# Reshaping a minibinder for a Clostridium sugar transporter subunit

The target is subunit IIA of a Clostridium PTS sugar transporter, part of a system that couples sugar uptake to phosphorylation.

Target sequence: MLGIIVVTHSTLCNGLIESGEFISGKLNNVRAVSLDSEGVDVFRNKLEEAVDDLEKECEAILFMADLKCATPYNEASRYVQGNRSNNRLISGVNLPMFLEAALSLKYENNIDKIINSAIDSGKNSIDIFRVSLYENDEDEL

Starting minibinder, 82 residues: SRKEKLKEVEEEIEKYFEEVYEKGPRNLLDIIEEIVKIAKKAGVTSEELERILKRILRKFRGRRDYILQLLARFVLKLFKAQ

In silico complex, binder last:
Amino acid sequence: MLGIIVVTHSTLCNGLIESGEFISGKLNNVRAVSLDSEGVDVFRNKLEEAVDDLEKECEAILFMADLKCATPYNEASRYVQGNRSNNRLISGVNLPMFLEAALSLKYENNIDKIINSAIDSGKNSIDIFRVSLYENDEDEL
Amino acid sequence: SRKEKLKEVEEEIEKYFEEVYEKGPRNLLDIIEEIVKIAKKAGVTSEELERILKRILRKFRGRRDYILQLLARFVLKLFKAQ
């Protein structure tokens, strides 16, 4: 069984999980840990509690961070080494990336496949709106 | 006949896609589970289910709805895992 911990500056993690659950329904093995004005020591303790909680039922944890090489990311990186080398850490989380990963927890056991599909979904969702009237808009009817 | 059975299954599954499309997604995991139950009970193959899902998605092709594609992908994933 796999779990997810979303680690972000401020409440972005809470918003991602709330929006994700609006779409998916309740998610049991997902946790949010936010870095706020209480500082890194409080964040570190909250992260440790989330890891310990999920490890009761989960064999591996996917950490999803907002910013690469920022404090939440760096603190989470401590949990993907040594005896926790089954864990993974990815950054740049957005809603499609989170949603793909969260839904996959129920149907997929391979954490690296989950990562590949989540990153793919996150990247493919980022685009510019195009007015199809530029060339062959009659095909859209 | 087999064709009539598949048509009835497709129509039943399509109602879930229509509701998600019209009213928005809520509890997508439950919807995925219900669709897989319908397909398993009807004894369709994974190939038949994939064709059904593709036909349903084509009915919504003028609106490339991310959620409908997500629903179809995870229905097929769960069906194959069982």

The site on the target combines a helix end at Ile23 and Ser24 with a helical face carrying Pro96, Glu100, Leu103 and Tyr107. All structures here are computed, and their binding effects are predictions rather than measurements. Each step makes substitutions in the baseline, the best binder so far.

## Step 1: Phenylalanine in place of Leu28, lysine in place of Arg73

Is the prediction a stronger binder, a weaker binder or no change?

Result: A weaker binder is predicted, and the baseline stays.

Binder Leu28, on helix 2, rests against target Ile23 and forms backbone hydrogen bonds with it and Ser24. Binder Arg73, on helix 4, makes a salt bridge to target Glu100. The variant cannot be placed reliably, so its contacts offer no explanation.

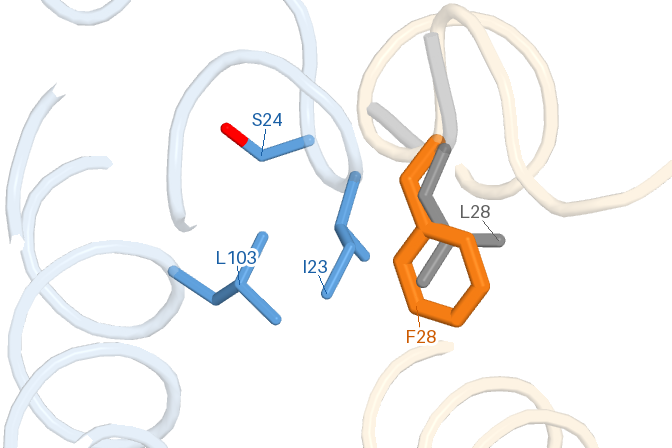
Phenylalanine in place of Leu28 near target Ile23, Ser24 and Leu103, with the old side chain gray, the new orange and the target blue. Each close-up shows one of several predicted models, with close polar atoms joined by dashes; the text counts only contacts that most of the models share.

## Step 2: Phenylalanine in place of Tyr66, histidine in place of Phe74

Does this variant lose affinity?

Result: No, it gains predicted affinity and becomes the baseline.

On binder helix 4, either ring at 66 lies against target Pro96. At 74, phenylalanine touches target Glu100, Leu103, Ser104 and Tyr107, whereas histidine keeps Leu103 and hydrogen-bonds to Glu100 and Tyr107. Satisfying those polar groups may outweigh binder Leu29 losing touch with target Tyr107, though this step cannot separate the substitutions.

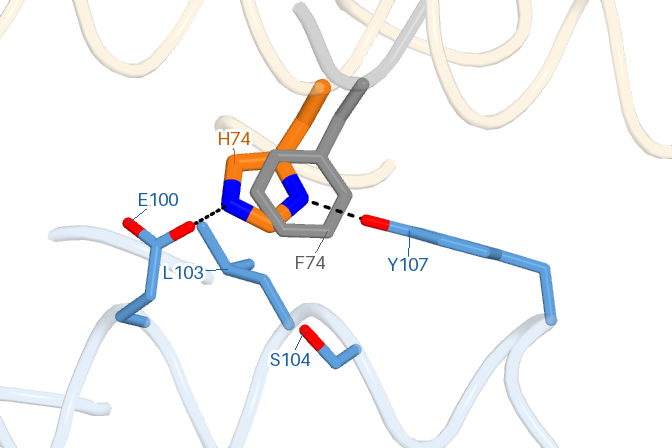
Histidine in place of Phe74, near target Glu100, Leu103 and Tyr107.

## Step 3: Tryptophan in place of Arg26, arginine in place of Leu57, valine in place of His74

Is there any binding penalty?

Result: Yes, a large predicted penalty, so none is kept.

Binder Val74 touches target Tyr107 but gives up histidine's hydrogen bonds and its contact with target Leu103, a plausible cause. Binder loop position 26 still only grazes the target, while Arg57 on helix 3 settles against target Leu141.

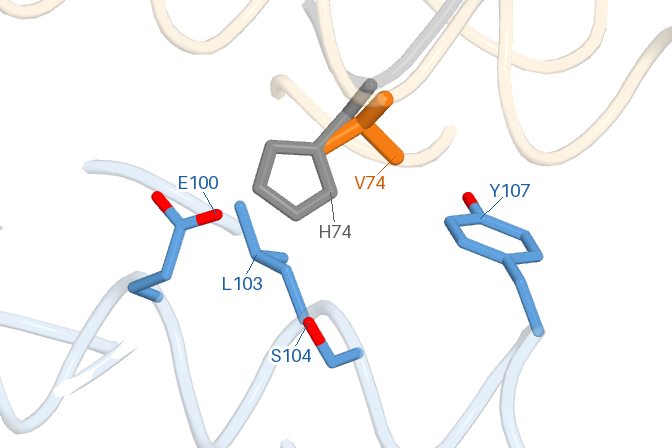
Valine in place of His74, near target Glu100, Leu103 and Tyr107.

## Step 4: Lysine in place of Glu33, phenylalanine in place of Glu50, arginine in place of Leu70

How does this variant bind compared with the baseline?

Result: It is predicted to bind far more weakly and is dropped.

Binder Leu70, on helix 4, nestles against target Leu99 and Leu103. Arginine trades that hydrophobic packing for a salt bridge to target Glu100, probably a poor exchange. Binder position 33 loses a faint contact with target Lys106, and 50 stays against target Leu141.

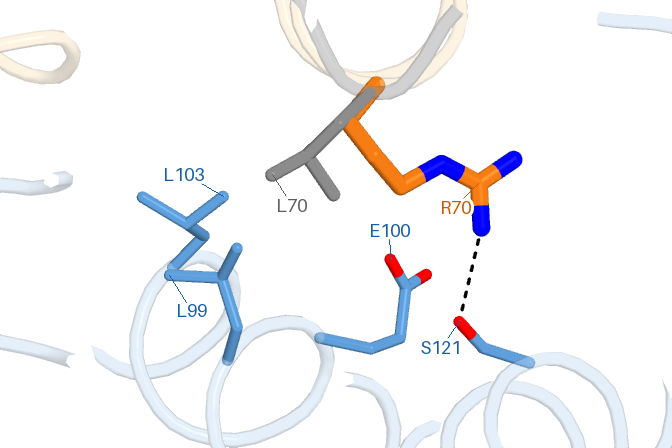
Arginine in place of Leu70, near target Leu99, Glu100 and Leu103.

## Step 5: Isoleucine in place of Val20, arginine in place of Gln69, arginine in place of Lys77

Does this variant show enhanced affinity?

Result: Yes, predicted affinity is enhanced, and all three carry forward.

Binder positions 20 and 69 have no stable target contact before or after. On helix 4, Arg77 bridges to target Glu100 and leans on Tyr107, as lysine does. Its broader charged group may suit both partners, but the unchanged contacts leave the gain unexplained.

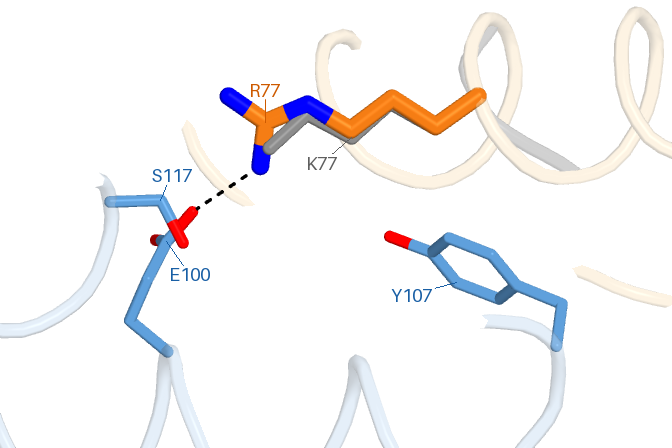
Arginine in place of Lys77, near target Glu100 and Tyr107.

## Step 6: Alanine in place of Leu29, phenylalanine in place of His74

Does this pair strengthen binding?

Result: No, modelled binding gets much weaker, and the baseline stands.

Binder Ala29, on helix 2, keeps its backbone bond to target Ser24 but packs against Lys106 instead of Ser24 and Leu103. Binder Phe74 makes broad contact yet cannot reproduce histidine's hydrogen bond to target Tyr107, which also loses touch with binder Arg77. Either substitution could contribute.

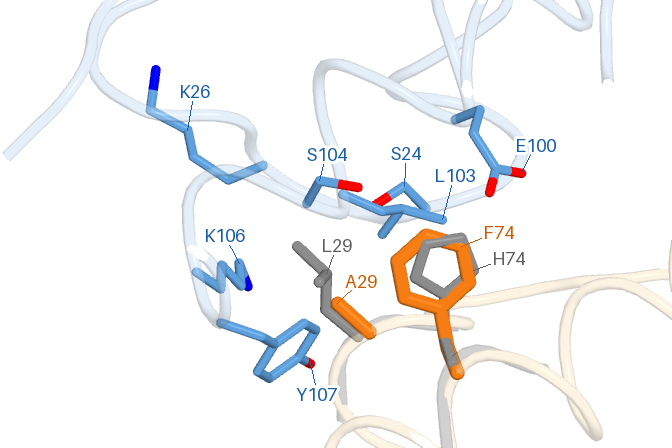
Alanine in place of Leu29 and phenylalanine in place of His74, near target Ser24, Leu103 and Tyr107.

## Step 7: Alanine in place of Leu29

Alone, does this give a stronger binder, a weaker one or no change?

Result: A weaker binder is predicted, so leucine stays.

The backbone bond to target Ser24 survives, but packing against Ser24 and Leu103 disappears. Binder Ile32 now meets target Leu103, apparently without compensating. The loss is smaller than in step 6, suggesting that Phe74 adds its own cost there.

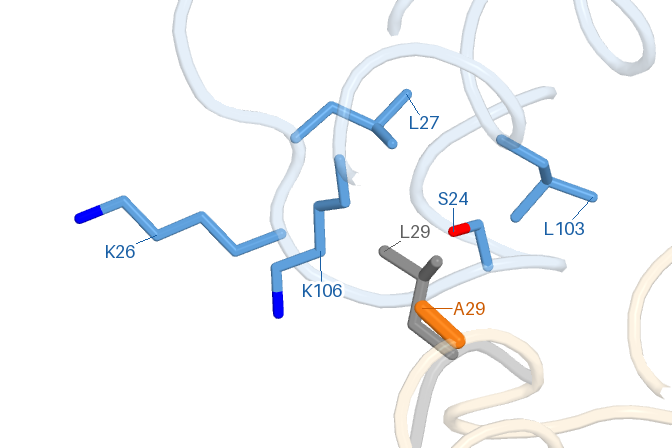
Alanine in place of Leu29, near target Ser24 and Leu103.

## Step 8: Proline in place of Asp65

Does the proline variant lose affinity?

Result: No, predicted affinity is preserved, and the baseline is unchanged.

Neither residue at this helix 4 position engages the target steadily. Binder Arg73 gains a hydrogen bond to target Ser121, and binder His74 gains packing against target Glu100, with no evident net benefit.

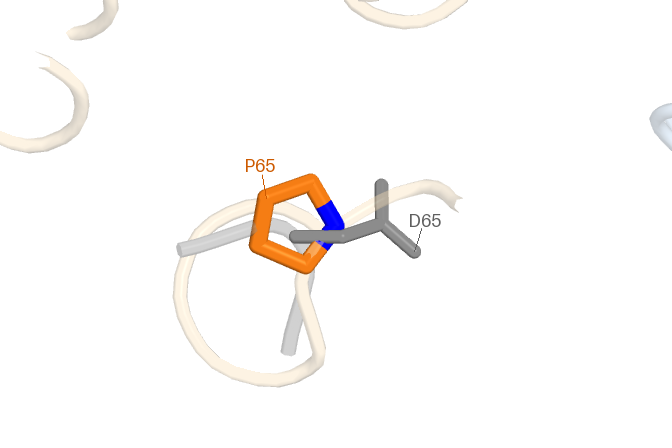
Proline in place of Asp65, with no target residue close enough to draw.

## Step 9: Serine in place of Asn27, phenylalanine in place of His74

Is there any binding penalty from this pair?

Result: Yes, a large computed penalty, and neither is kept.

In the binder's loop, Ser27 loses asparagine's backbone bond to target Ile23. Target Tyr107 again loses its hydrogen bond from binder position 74 and its contact with Arg77, while binder Leu29 shifts its packing from target Ser24 to Tyr107. The missing hydrogen bonds probably matter.

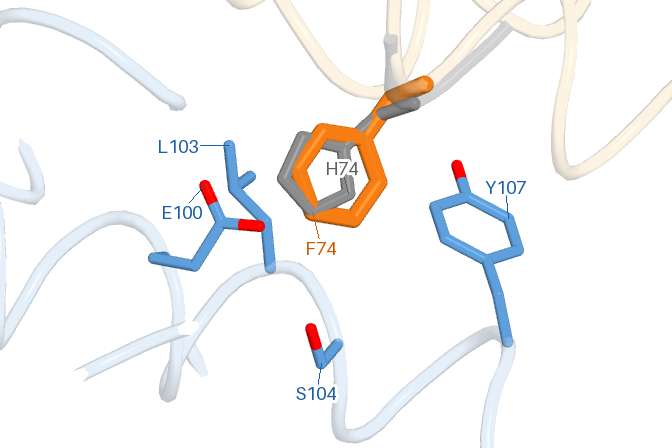
Phenylalanine in place of His74, near target Glu100, Ser104 and Tyr107.

## Step 10: Glutamine in place of Asn27, aspartate in place of Glu50

How does binding compare with the baseline?

Result: It is predicted to be about the same, and the baseline stays.

Binder Gln27 preserves the backbone bond to target Ile23. On helix 3, Asp50 just brushes target Leu141, where glutamate has no steady contact in this comparison. Both substitutions conserve the side chain's chemistry.

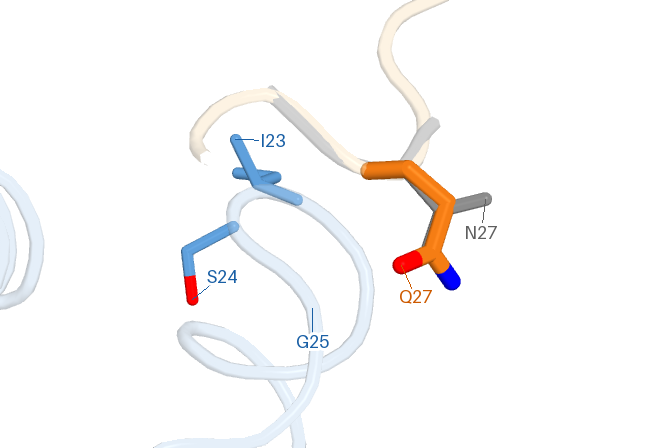
Glutamine in place of Asn27, near target Ile23, Ser24 and Gly25.

## Step 11: Tryptophan in place of Leu78

Is affinity enhanced over the baseline?

Result: Yes, computed affinity is enhanced, and tryptophan joins the baseline.

Binder Leu78, near the end of helix 4, reaches only target Tyr107. Tryptophan covers target Lys106 too, and binder His74 gains packing against target Glu100. The broad indole ring likely buries more of the tyrosine ring and the lysine's hydrocarbon stem.

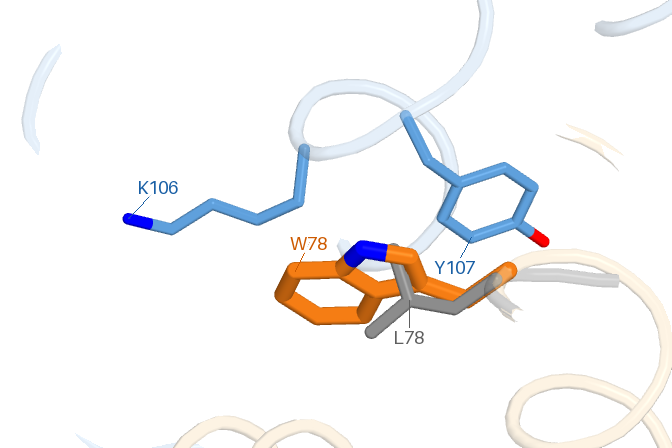
Tryptophan in place of Leu78, near target Lys106 and Tyr107.

## Step 12: Valine in place of Arg26, tryptophan in place of Leu53

Do these substitutions strengthen binding?

Result: No, predicted binding gets weaker, and both are discarded.

Binder Leu53, on helix 3, sits against target Leu141. Tryptophan loses that contact, perhaps because it is too bulky. Binder Val26 skims target Ile23 but no longer Phe22, so the cost may be shared.

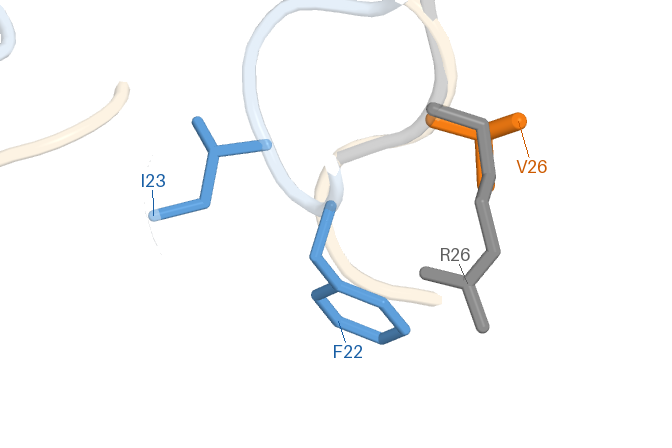
Valine in place of Arg26, near target Phe22 and Ile23.

## Step 13: Isoleucine in place of Leu28, tyrosine in place of His74, phenylalanine in place of Trp78

Is this binder stronger, weaker or unchanged?

Result: It is predicted to be far weaker and is set aside.

Binder Ile28 keeps its backbone bonds, and Phe78 still covers target Lys106 and Tyr107. Binder Tyr74 hydrogen-bonds to target Glu100 and Ser104 but no longer to Tyr107, which gains a bond from binder Arg77 and loses contact with binder Ala81. The larger ring at 74 may unsettle the fit, though the contacts hardly explain so large a loss.

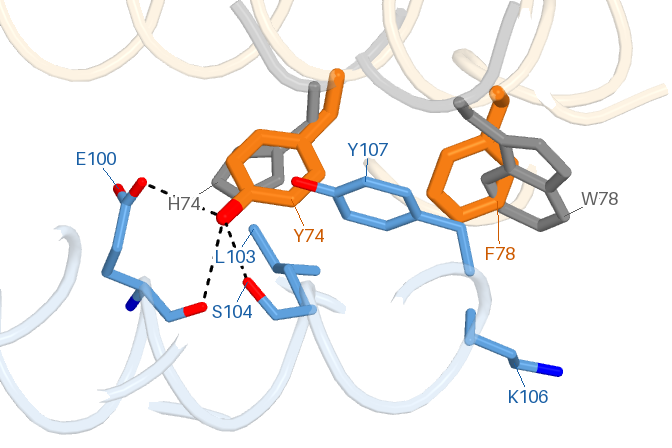
Tyrosine in place of His74 and phenylalanine in place of Trp78, near target Glu100, Lys106 and Tyr107.

## Step 14: Alanine in place of Pro25, lysine in place of Arg77

Does this pair cost affinity?

Result: No, modelled affinity is preserved, and the baseline holds.

Alanine loosens the binder loop's contact with target Ile23. Binder Lys77 retains the salt bridge to target Glu100 and the packing against Tyr107, suggesting that either positive side chain serves here.

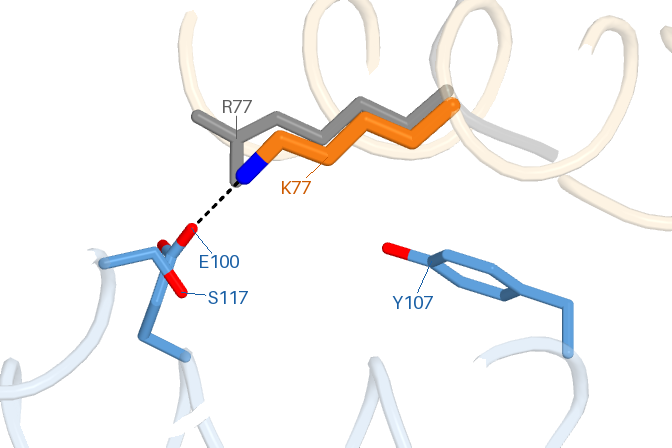
Lysine in place of Arg77, near target Glu100 and Tyr107.

## Step 15: Tyrosine in place of His74

Is there any binding penalty from this substitution alone?

Result: Yes, a large predicted penalty, so histidine stays.

Tyrosine adds hydrogen bonds to target Ser104 and the Glu100 backbone but abandons Tyr107. Binder Arg77 also parts from target Tyr107, and binder Leu29 from target Lys106. The longer side chain seems to make its new bonds at its neighbours' expense.

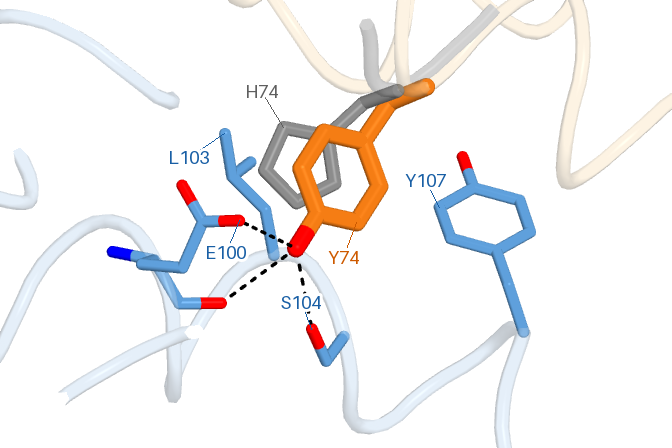
Tyrosine in place of His74, near target Glu100, Ser104 and Tyr107.

## Step 16: Histidine in place of Arg26

How does this variant bind relative to the baseline?

Result: It is expected to bind about equally and is not adopted.

Both residues only graze target Phe22 and Ile23 from the binder's loop, so arginine's charge and length appear to contribute little.

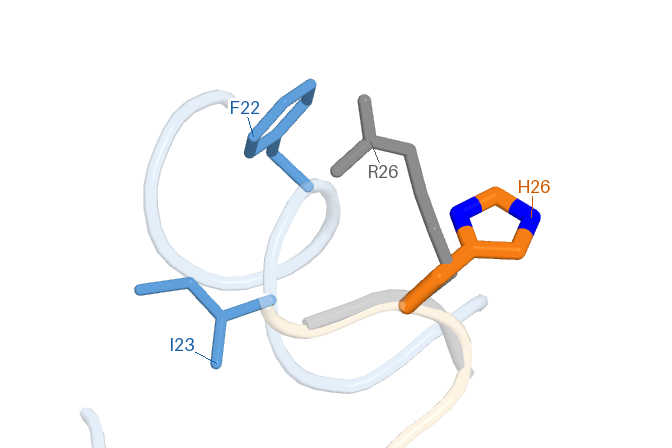
Histidine in place of Arg26, near target Phe22 and Ile23.

## Step 17: Lysine in place of each of Glu50, Arg69 and Arg77

Does this variant show enhanced affinity?

Result: No, predicted affinity is comparable, and the baseline remains.

Binder position 50 touches target Leu141 with either charge, and 77 keeps its partners. Binder Arg69, which in this baseline hydrogen-bonds to the backbone of target Glu140, gives way to a lysine that salt-bridges to target Asp139, possibly an even trade.

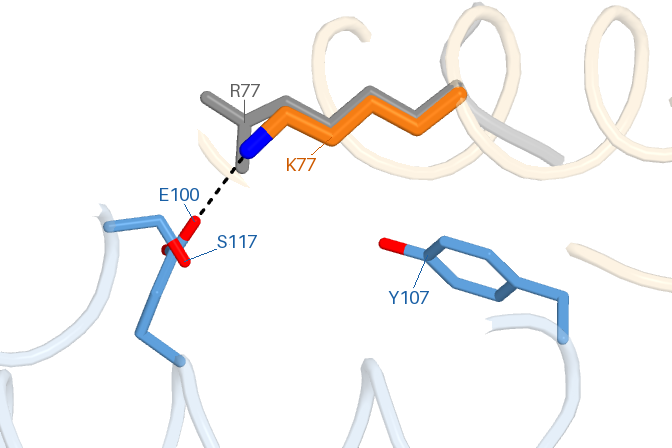
Lysine in place of Arg77, near target Glu100, Tyr107 and Ser117.

## Step 18: Methionine in place of Phe66, valine in place of Trp78

Does this pair strengthen binding?

Result: No, computed binding gets far weaker, and neither is kept.

Binder Met66 retains target Pro96 and adds Ser125, while binder Leu70 gains target Glu100. However, target Lys106 loses contact with binder positions 78 and 29, and target Tyr107 loses its bond from binder His74 and packing from Arg77. Valine may be too small to support this cluster, though methionine's share is unknown.

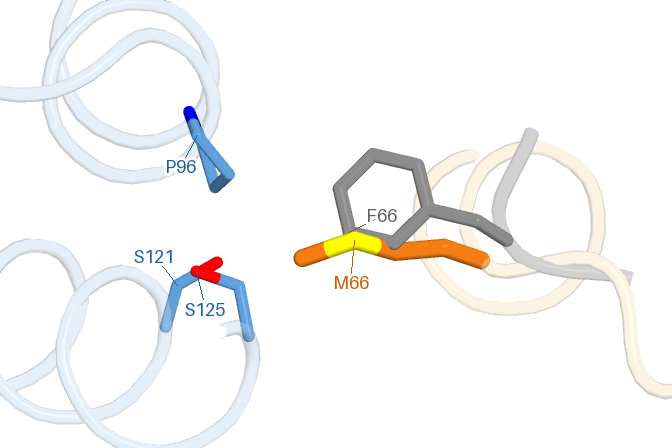
Methionine in place of Phe66, near target Pro96, Ser121 and Ser125.

## What this target wants from a binder

The best design comes from step 11 and is predicted to bind far better than the start. It carries Ile20, Phe66, Arg69, His74, Arg77 and Trp78, and its interface is modelled with confidence.

Final sequence: SRKEKLKEVEEEIEKYFEEIYEKGPRNLLDIIEEIVKIAKKAGVTSEELERILKRILRKFRGRRDFILRLLARHVLRWFKAQ

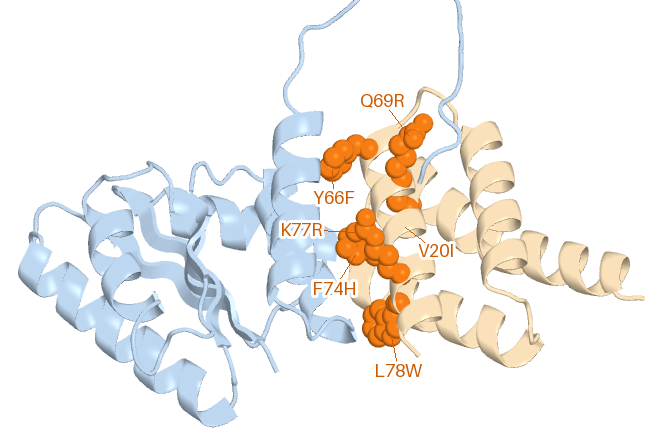
The final complex, with the target pale blue, the binder pale orange and side chains that differ from the start as orange spheres.

The predictions favor an interface centred on binder helix 4. Position 74 does best with histidine, a compact ring that can hydrogen-bond to target Glu100 and Tyr107 while touching Leu103. Around it, they favor a broad tryptophan at 78 over target Lys106 and Tyr107, and either lysine or arginine at 77 beside target Glu100. Hydrophobic Leu70 and positive Arg73 also look worth keeping in the binder, although neither is changed alone.

The binder's other anchor is Leu28 and Leu29, which pair backbone bonds at target Ile23 and Ser24 with hydrophobic packing. Peripheral binder positions such as 26, 50 and 65 tolerate some change.

The predictions argue against tyrosine at 74 and alanine at 29. With less certainty, because the substitutions come in groups, they also disfavor phenylalanine or valine at 74, arginine at 70 and valine at 78. Extra hydrogen bonds do not appear to pay when they disturb the packing around target Tyr107.